# Nanobody variants against an ABM domain-containing protein

The target, an ABM domain-containing protein: MKPVVRVSILRCAPEHFAELRQMAAEADSVLRPGIEAMDGLLSFYFGADEATSSLTNVSLWTSLEAAKQLDTFQPMLDLGKPFIAKGATFERPIMNYATLWQLKGSASFDEAAS

The starting nanobody, numbered sequentially along its chain: EVQLVESGGGLVQPGGSLTLSCAASGFTFSDYLMAWYRQAPGKKRELVAGIDDKGDTFYMDSVKGRFTISRDNAKNSVYLQMNSLRAEDTAVYYCAAINRLGGKRRRYWGQGTLVTVSS

Structure prediction before any mutation:
């Protein structure tokens, strides 16, 4: 079976990016326990790109039904409100992609550091 | 060796309340995230609420404001207070103990307790 890739993108004006990036980084502790408890989670990333003033949440799930758990996860919904209040916009709809093919890479961060 | 035993399920009218309990044994209870899941007839099991080892709680949107999760580490127990119950809350409720990412086992499950909300 192949994963479902969930992608959520948030965009803002450049003058707001640094604050929103910090808010997203701080969301780790609020989101992590519940996301770790969800059935079917394979991977979860929350990233930022200054050049486009955007933040993205990318996650991999065992099924579409599993990916949709994030749509009803109250801490995630609660975090969306202050982002919008600071003038950010979410790209809609939230996309859930069926994987056509995948490749497992062999690199690791620990090859250089640990 | 791990056991999770749920209790407190039953029949209740819409708008009513129930408290579910889960007694745990066979692991260091205070180190685990504890969570409640539920499975309605014909549906997949879904997360409801959880409480981590620091006591921080989280809820799915369908129950936020109506359900409260708590834990008592001295009694190796986790609780779910369910208020303002609706027909949609009818399900078998399962207690789970969860290793954090990187553990050998991801989740341990109880046997479930049935909650029926019906007028």
């Amino acid at each position: 079976m192949k994963p479902v890739v969930r992608v959520s993108i948030l965009r803002c004006a450049p003058e707001h990016f640094a604050e929103l990036r910090q808010m997203a980084a701080e969301a780790d502790s609020v989101l992590r326990p519940g996301i770790e408890a969800m059935d079917g989670l394979l991977s979860f990333y929350f990233g930022a790109d200054e050049a486009t003033s955007s933040l993205t949440n990318v996650s991999l799930w065992t099924s579409l039904e599993a990916a949709k758990q994030l749509d009803t996860f109250q801490p995630m919904l609660d975090l969306g409100k202050p982002f919008i209040a600071k003038g950010a916009t979410f790209e809609r709809p939230i996309m859930n992609y069926a994987t056509l093919w995948q490749l497992k890479g062999s690199a690791s961060f620990d090859e250089a550091a640990s | 060796e791990v056991q999770l035993v749920e209790s407190g399920g039953g029949l209740v009218q819409p708008g009513g309340s129930l408290t579910l309990s889960c007694a745990a044994s066979g692991f260091t209870f205070s180190d685990y995230l504890m969570a409640w899941y539920r499975q309605a007839p014909g549906k997949k099991r879904e997360l409801v609420a959880g409480i981590d080892d620091k006591g921080d709680t989280f809820y799915m949107d369908s129950v936020k404001g109506r359900f409260t999760i708590s834990r008592d580490n001295a009694k190796n127990s986790v609780y779910l207070q369910m208020n303002s119950l609706r027909a949609e809350d009818t399900a078998v409720y399962y207690c789970a103990a969860i290793n954090r990412l990187g553990g050998k086992r991801r989740r341990y499950w109880g046997q479930g307790t049935l909650v029926t909300v019906s007028s």

All structures here are computed, so every effect on binding is a prediction rather than a measurement.

## Y59N+K104G

Does Y59N+K104G reduce predicted binding to the target?

Prediction: No, it increases it, and this candidate becomes the working design. In CDR2, N59 keeps the hydrogen bond that Y59 makes with target Q74, a backbone-to-backbone link that needs no particular side chain. Position 104 in CDR3 has no lasting contact either way. Binder R107 gains contacts with target E36 and A37, while binder M60 leaves target T72. Neither change can be credited alone.

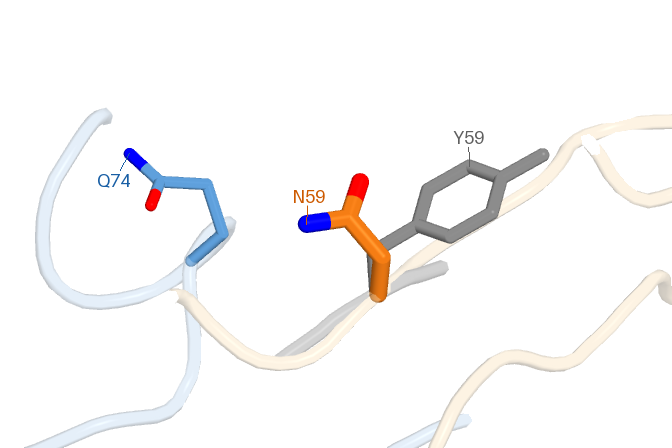
Y59N beside target Q74, with the old side chain gray, the new one orange and the target blue. These views use one predicted model apiece and draw its polar contacts as dashes; the description keeps to bonds found in a majority of the models.

## N99R+G104K

Real talk, is N99R+G104K bad news for modelled binding?

Prediction: No, good news: expected binding rises, and both changes carry forward, returning lysine to position 104. Neither CDR3 residue holds on to the target before or after, so the benefit may be indirect. Nearby, binder R105 gains a hydrogen bond to the backbone of target M38, although binder R107 gives up its recently added contacts.

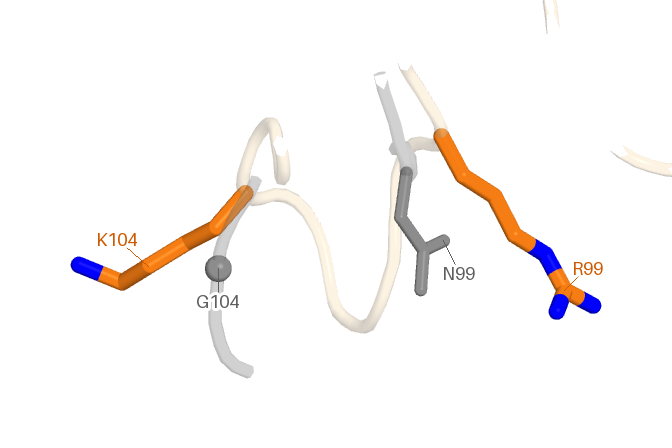
N99R+G104K, with no target residue near enough to draw.

## R105S

Which direction does the computed affinity move with R105S?

Prediction: Downward. In CDR3, R105 hydrogen-bonds to the backbone of target E36 and M38, where a helix gives way to a loop. Serine makes no stable contact, probably because it is too short to reach.

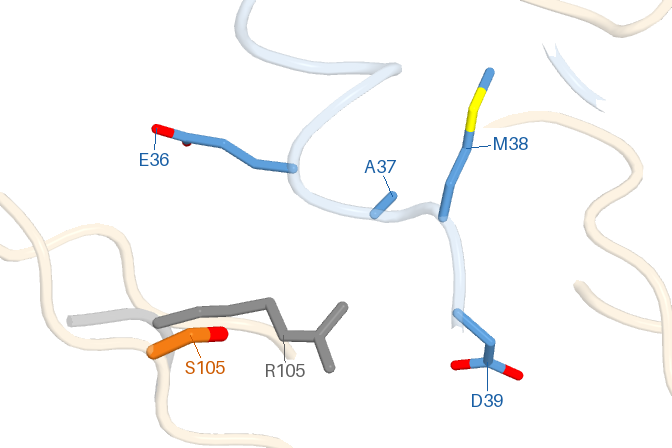
R105S with target E36, A37, M38 and D39.

## R105H

Could I trouble you to assess whether R105H makes a better or a worse predicted binder?

Prediction: A much worse binder. Histidine rests against target E36 but makes neither of arginine's backbone hydrogen bonds. Its shorter, mostly uncharged side chain seems a poor substitute for a long, positive donor.

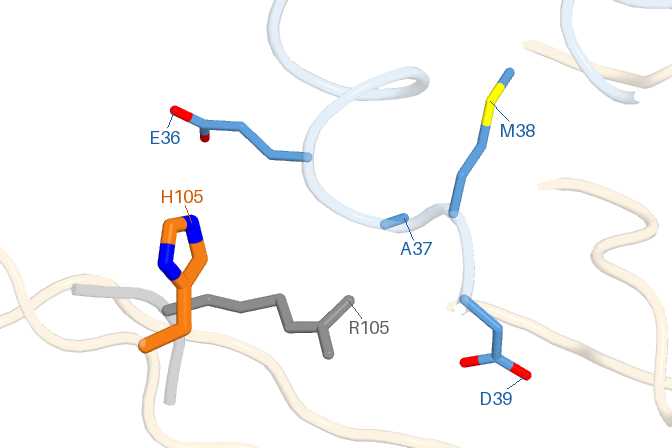
R105H beside target residues E36 through D39.

## R105F+R107Y

Does R105F+R107Y reduce modelled binding?

Prediction: Yes, it reduces it sharply. In the working design, these CDR3 arginines bond to the backbone of target E36, A37 and M38, and R107 forms a salt bridge with target D39. The aromatic replacements remove two positive charges, a plausible cause, but the candidate cannot be placed reliably, so its contacts are unknown.

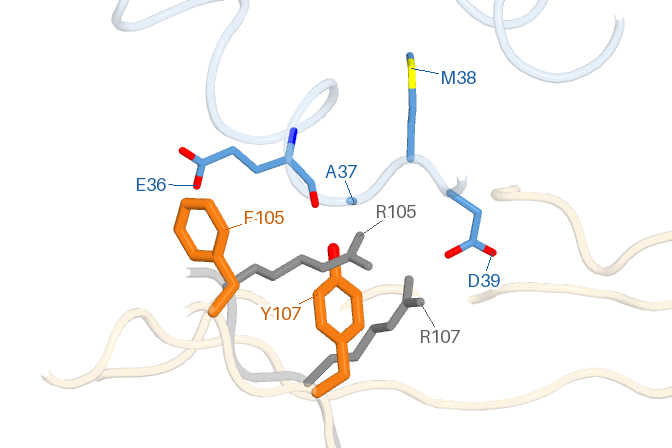
R105F+R107Y laid onto the working design's pose, with target E36 through D39.

## R105K

Frankly, is R105K bad news for predicted binding?

Prediction: No, it's neutral news, and the working design keeps R105. Lysine retains the hydrogen bond to the backbone of target E36, though not the one to M38. A long, flexible, positive side chain appears to supply most of what this position needs.

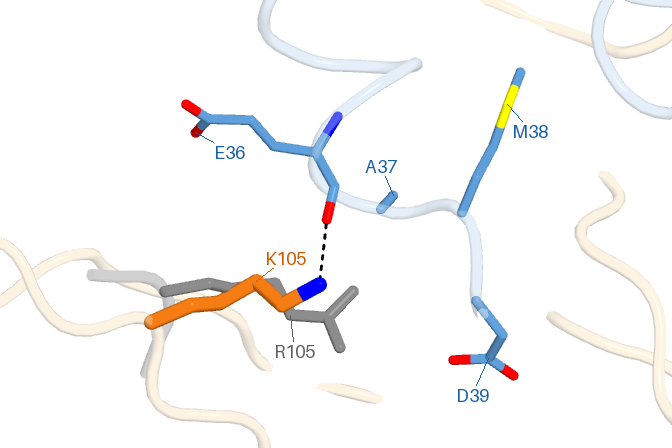
R105K with target E36 through D39.

## R105S+R107K

Which way does the expected affinity move with R105S+R107K?

Prediction: Downward. S105 again loses both backbone bonds, while K107 keeps the salt bridge with target D39 but drops the bond to target A37. R105S alone produces a similar decline, so it may account for most of this one.

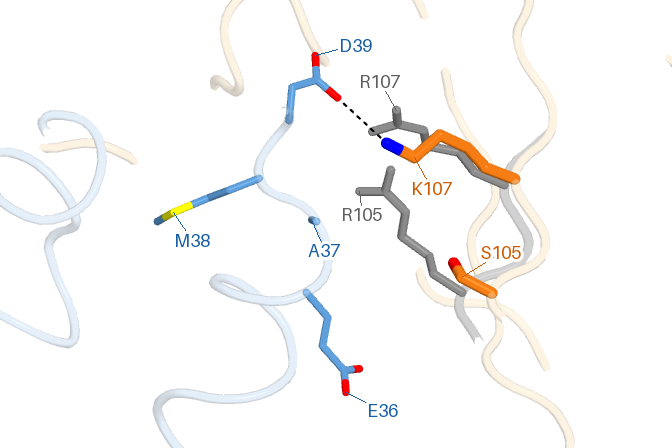
R105S+R107K near target E36 through D39.

## K54G+R99I

Would you judge K54G+R99I to give a better or a worse modelled binder?

Prediction: A far worse binder. Neither position 54 in CDR2 nor position 99 in CDR3 steadily touches the target, before or after, so their own contacts do not explain the result. Elsewhere, binder I98 leaves target A37 and binder R105 loses its bond to target M38, which may reflect a shift in CDR3.

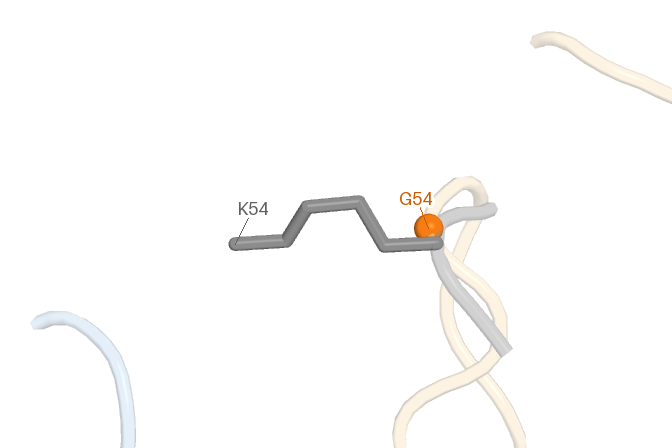
K54G, with no target residue within drawing distance.

## R100D

Does R100D reduce computed binding to the target?

Prediction: Yes, it reduces it. In CDR3, R100 forms a salt bridge with target E36, although it also lies near the positive target R32. Aspartate puts a negative charge beside E36, and the likely repulsion seems to outweigh a new salt bridge between binder K64 and target D78.

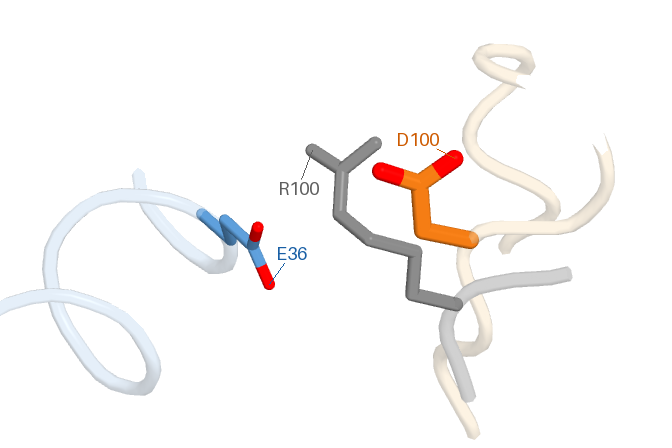
R100D beside target E36.

## R100I

Real talk, is R100I bad news for expected binding?

Prediction: No, good news: predicted binding rises, and R100I joins the working design. Isoleucine gives up the salt bridge and lies against target E36 instead, with no charge to oppose target R32. Uncharged packing apparently suits this mixed-charge patch better than either charge, even though binder R107 loses its backbone bond to target A37.

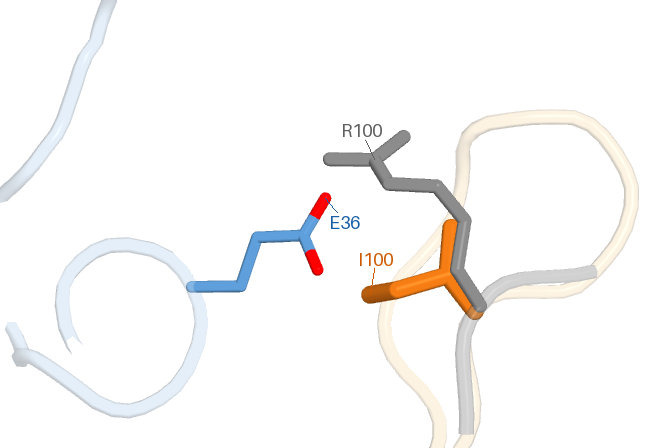
R100I next to target E36.

## I98V+R107F

Which direction does the modelled affinity take with I98V+R107F?

Prediction: Steeply downward. In CDR3, I98 sits against target A37, whereas the smaller valine only grazes E36 and A37. F107 lies against target A37 and D39 but cannot form arginine's salt bridge, and binder R105 also loses the bridge it makes to D39 in the working design. Lost charge pairing is a likely contributor, though the two changes are not separated.

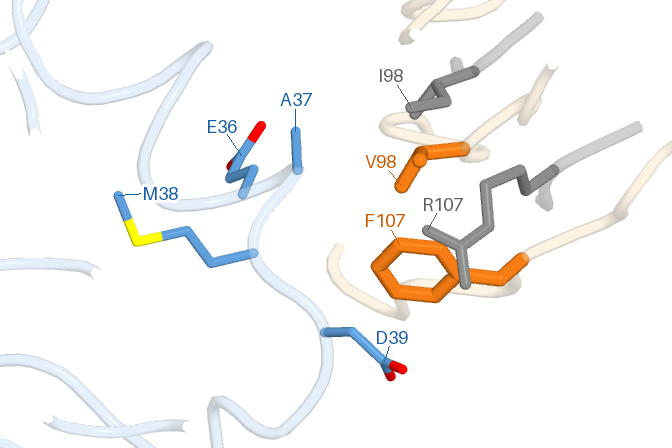
I98V+R107F with target E36 through D39.

## L33M+F58L

Could you assess whether L33M+F58L yields a better or a worse predicted binder?

Prediction: A much worse binder. L33 in CDR1 touches target P33, while F58 in CDR2 spans target P33, G34, F73 and P75. The candidate has no dependable bound arrangement to inspect. Both replacements are hydrophobic, which suggests that shape matters at one or both positions.

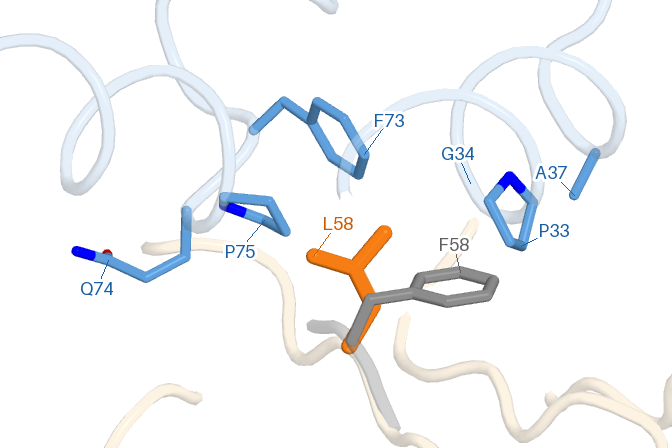
F58L superimposed on the working design's pose, with target P33, G34, A37, F73, Q74 and P75.

## N59Y+R107Y

Does N59Y+R107Y weaken predicted binding?

Prediction: Yes, it weakens it greatly. Y59 preserves the backbone bond with target Q74. Y107, however, only brushes target A37, M38 and D39, and the salt bridges from binder positions 105 and 107 to D39 both disappear. The contacts point toward R107Y, but this pair alone cannot establish that.

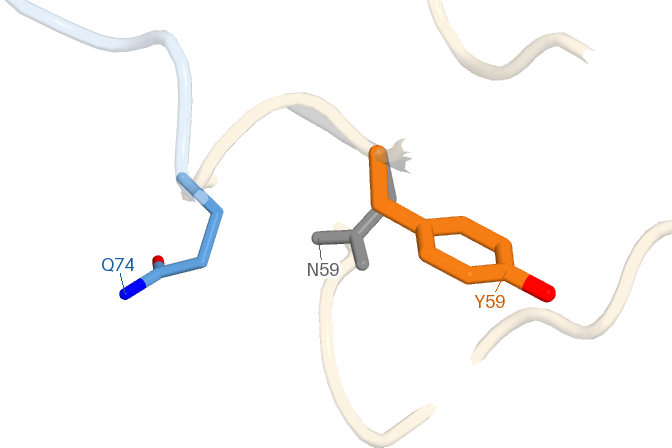
N59Y beside target Q74.

## R107Y

Honestly, is R107Y on its own bad news for computed binding?

Prediction: Yes, modelled binding suffers badly. Tyrosine hydrogen-bonds to the backbone of target A37, yet target D39 again loses both salt bridges. This change is thus sufficient for a large decline, probably because a neutral ring cannot replace a positive partner for aspartate.

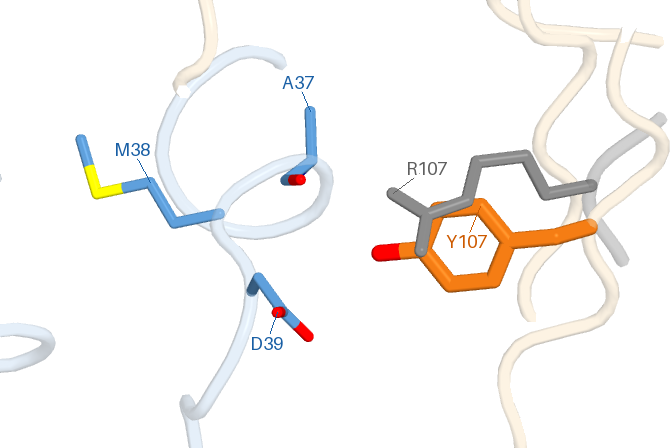
R107Y with target A37, M38 and D39.

## F58V+N59A

Where does the predicted affinity go with F58V+N59A?

Prediction: Far downward. Valine removes the ring that covers target P33, G34, F73 and P75. Alanine could in principle keep the backbone bond to target Q74, but the candidate's placement is too uncertain to tell.

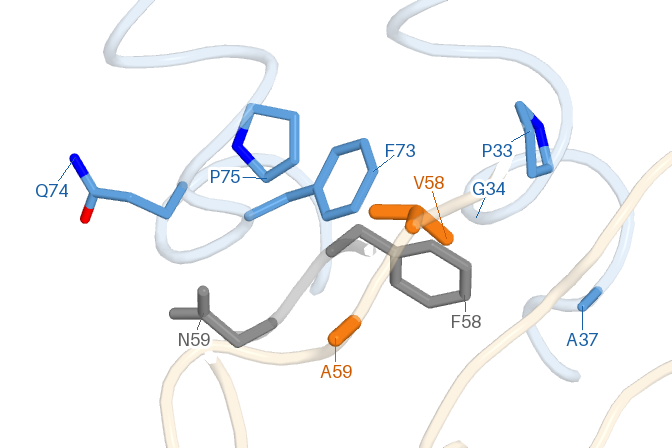
F58V+N59A with target P33, G34, A37, F73, Q74 and P75.

## F58V

May I ask whether F58V alone makes a better or a worse modelled binder?

Prediction: A far worse binder, even with N59 retained. Again no reliable complex emerges. Phenylalanine's broad ring links two separate stretches of the target, around P33 and F73, and a smaller aliphatic side chain probably cannot span them. That reading also fits the candidate containing F58L.

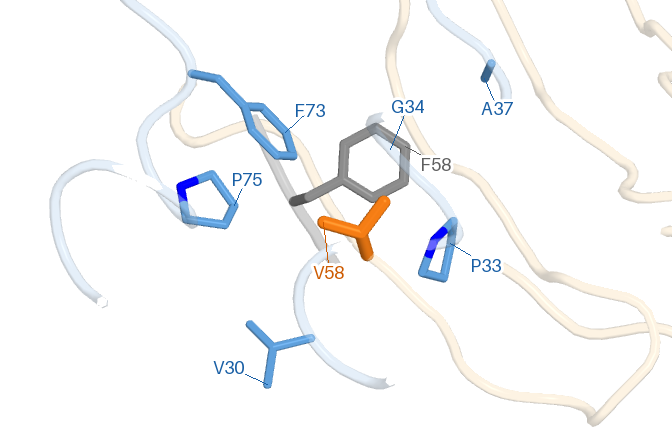
F58V among target V30, P33, G34, A37, F73 and P75.

## R105Y

Does R105Y reduce expected binding to the target?

Prediction: Yes, it reduces it severely. In the working design, R105 bonds to the backbone of target E36 and M38 and pairs with target D39. Tyrosine's contacts are unknown because the binding geometry is uncertain, but a rigid, neutral ring seems unable to do both jobs.

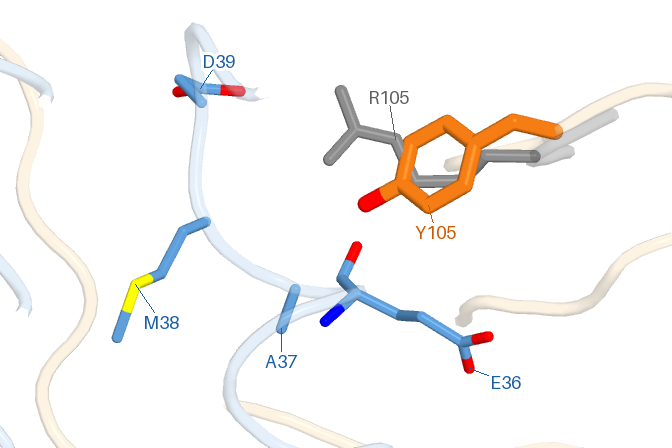
R105Y overlaid on the working design's pose, with target E36 through D39.

## R105S with I100 in place

Real talk, is R105S bad news for predicted binding now that the working design carries I100?

Prediction: Yes, computed binding suffers heavily, and the candidate finds no trustworthy position on the target. The drop is larger than for the earlier R105S, perhaps because R105 now supplies a salt bridge to target D39 as well as its backbone bonds.

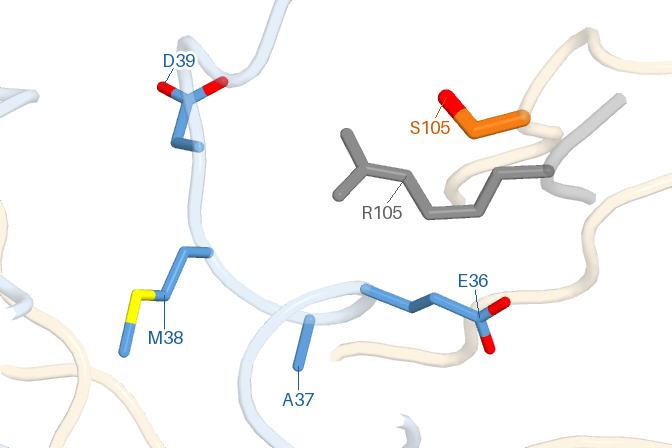
R105S alongside target E36 through D39.

## N59W+I100Y

Which direction does the computed affinity move with N59W+I100Y?

Prediction: Nowhere much; it stays about level, and neither change is kept. W59 retains the backbone bond with target Q74 and also leans against that residue. Y100 rests on target E36 as isoleucine does. Both positions appear to have room for a large ring, though opposing effects could be cancelling.

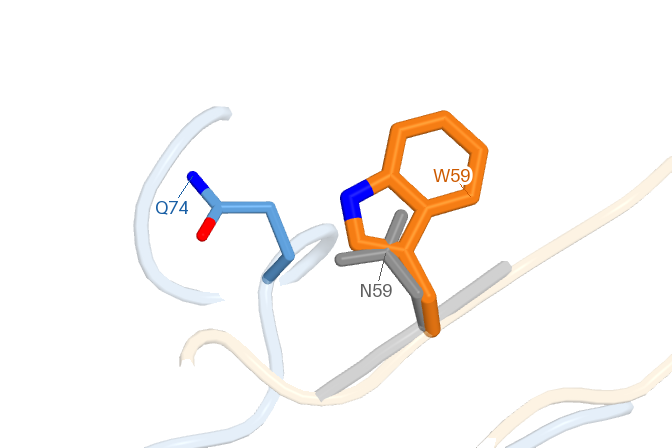
N59W next to target Q74.

## What this target wants from a binder

The best design overall is Y59N+N99R+R100I, which has a confidently modelled interface and is predicted to bind far better than the starting nanobody.

Its sequence: EVQLVESGGGLVQPGGSLTLSCAASGFTFSDYLMAWYRQAPGKKRELVAGIDDKGDTFNMDSVKGRFTISRDNAKNSVYLQMNSLRAEDTAVYYCAAIRILGGKRRRYWGQGTLVTVSS

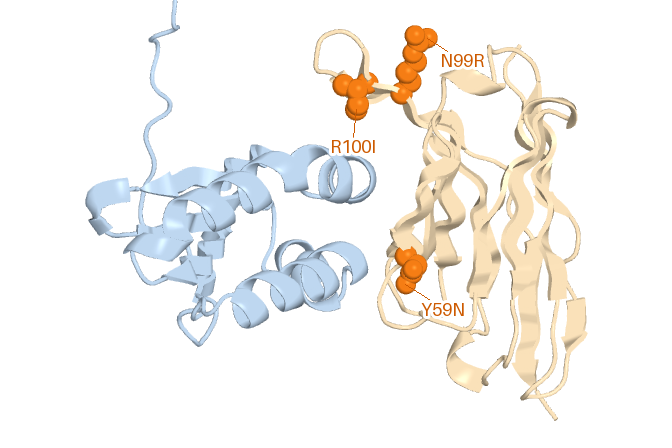
The whole final complex, with the target pale blue, the binder pale orange and the side chains of Y59N+N99R+R100I as orange spheres.

The predictions favor long, positive side chains at binder positions 105 and 107, facing the target's E36 to D39 stretch. Both arginines pair with D39, and R105 also bonds to the target backbone. Lysine is comparable at 105 in the one setting tested. They also favor phenylalanine at binder position 58, spanning target P33, G34, F73 and P75.

At binder position 100, an uncharged side chain against target E36 fares best. Position 59 bonds to target Q74 through its backbone and does so with quite different side chains. R99 belongs to the best design, but it has no steady contact and its effect is never isolated. Binder L33, Y37, L47 and I98 add contacts at target P33 and A37, and framework residues K44, M60, D61 and K64 meet the target between E65 and L77, though none of these is varied alone.

The predictions argue against serine or rings at 105, aromatics at 107, a small aliphatic side chain at 58 and a negative charge at 100. They also counsel care away from the contact surface, since K54G+R99I costs much predicted binding without either residue steadily touching the target.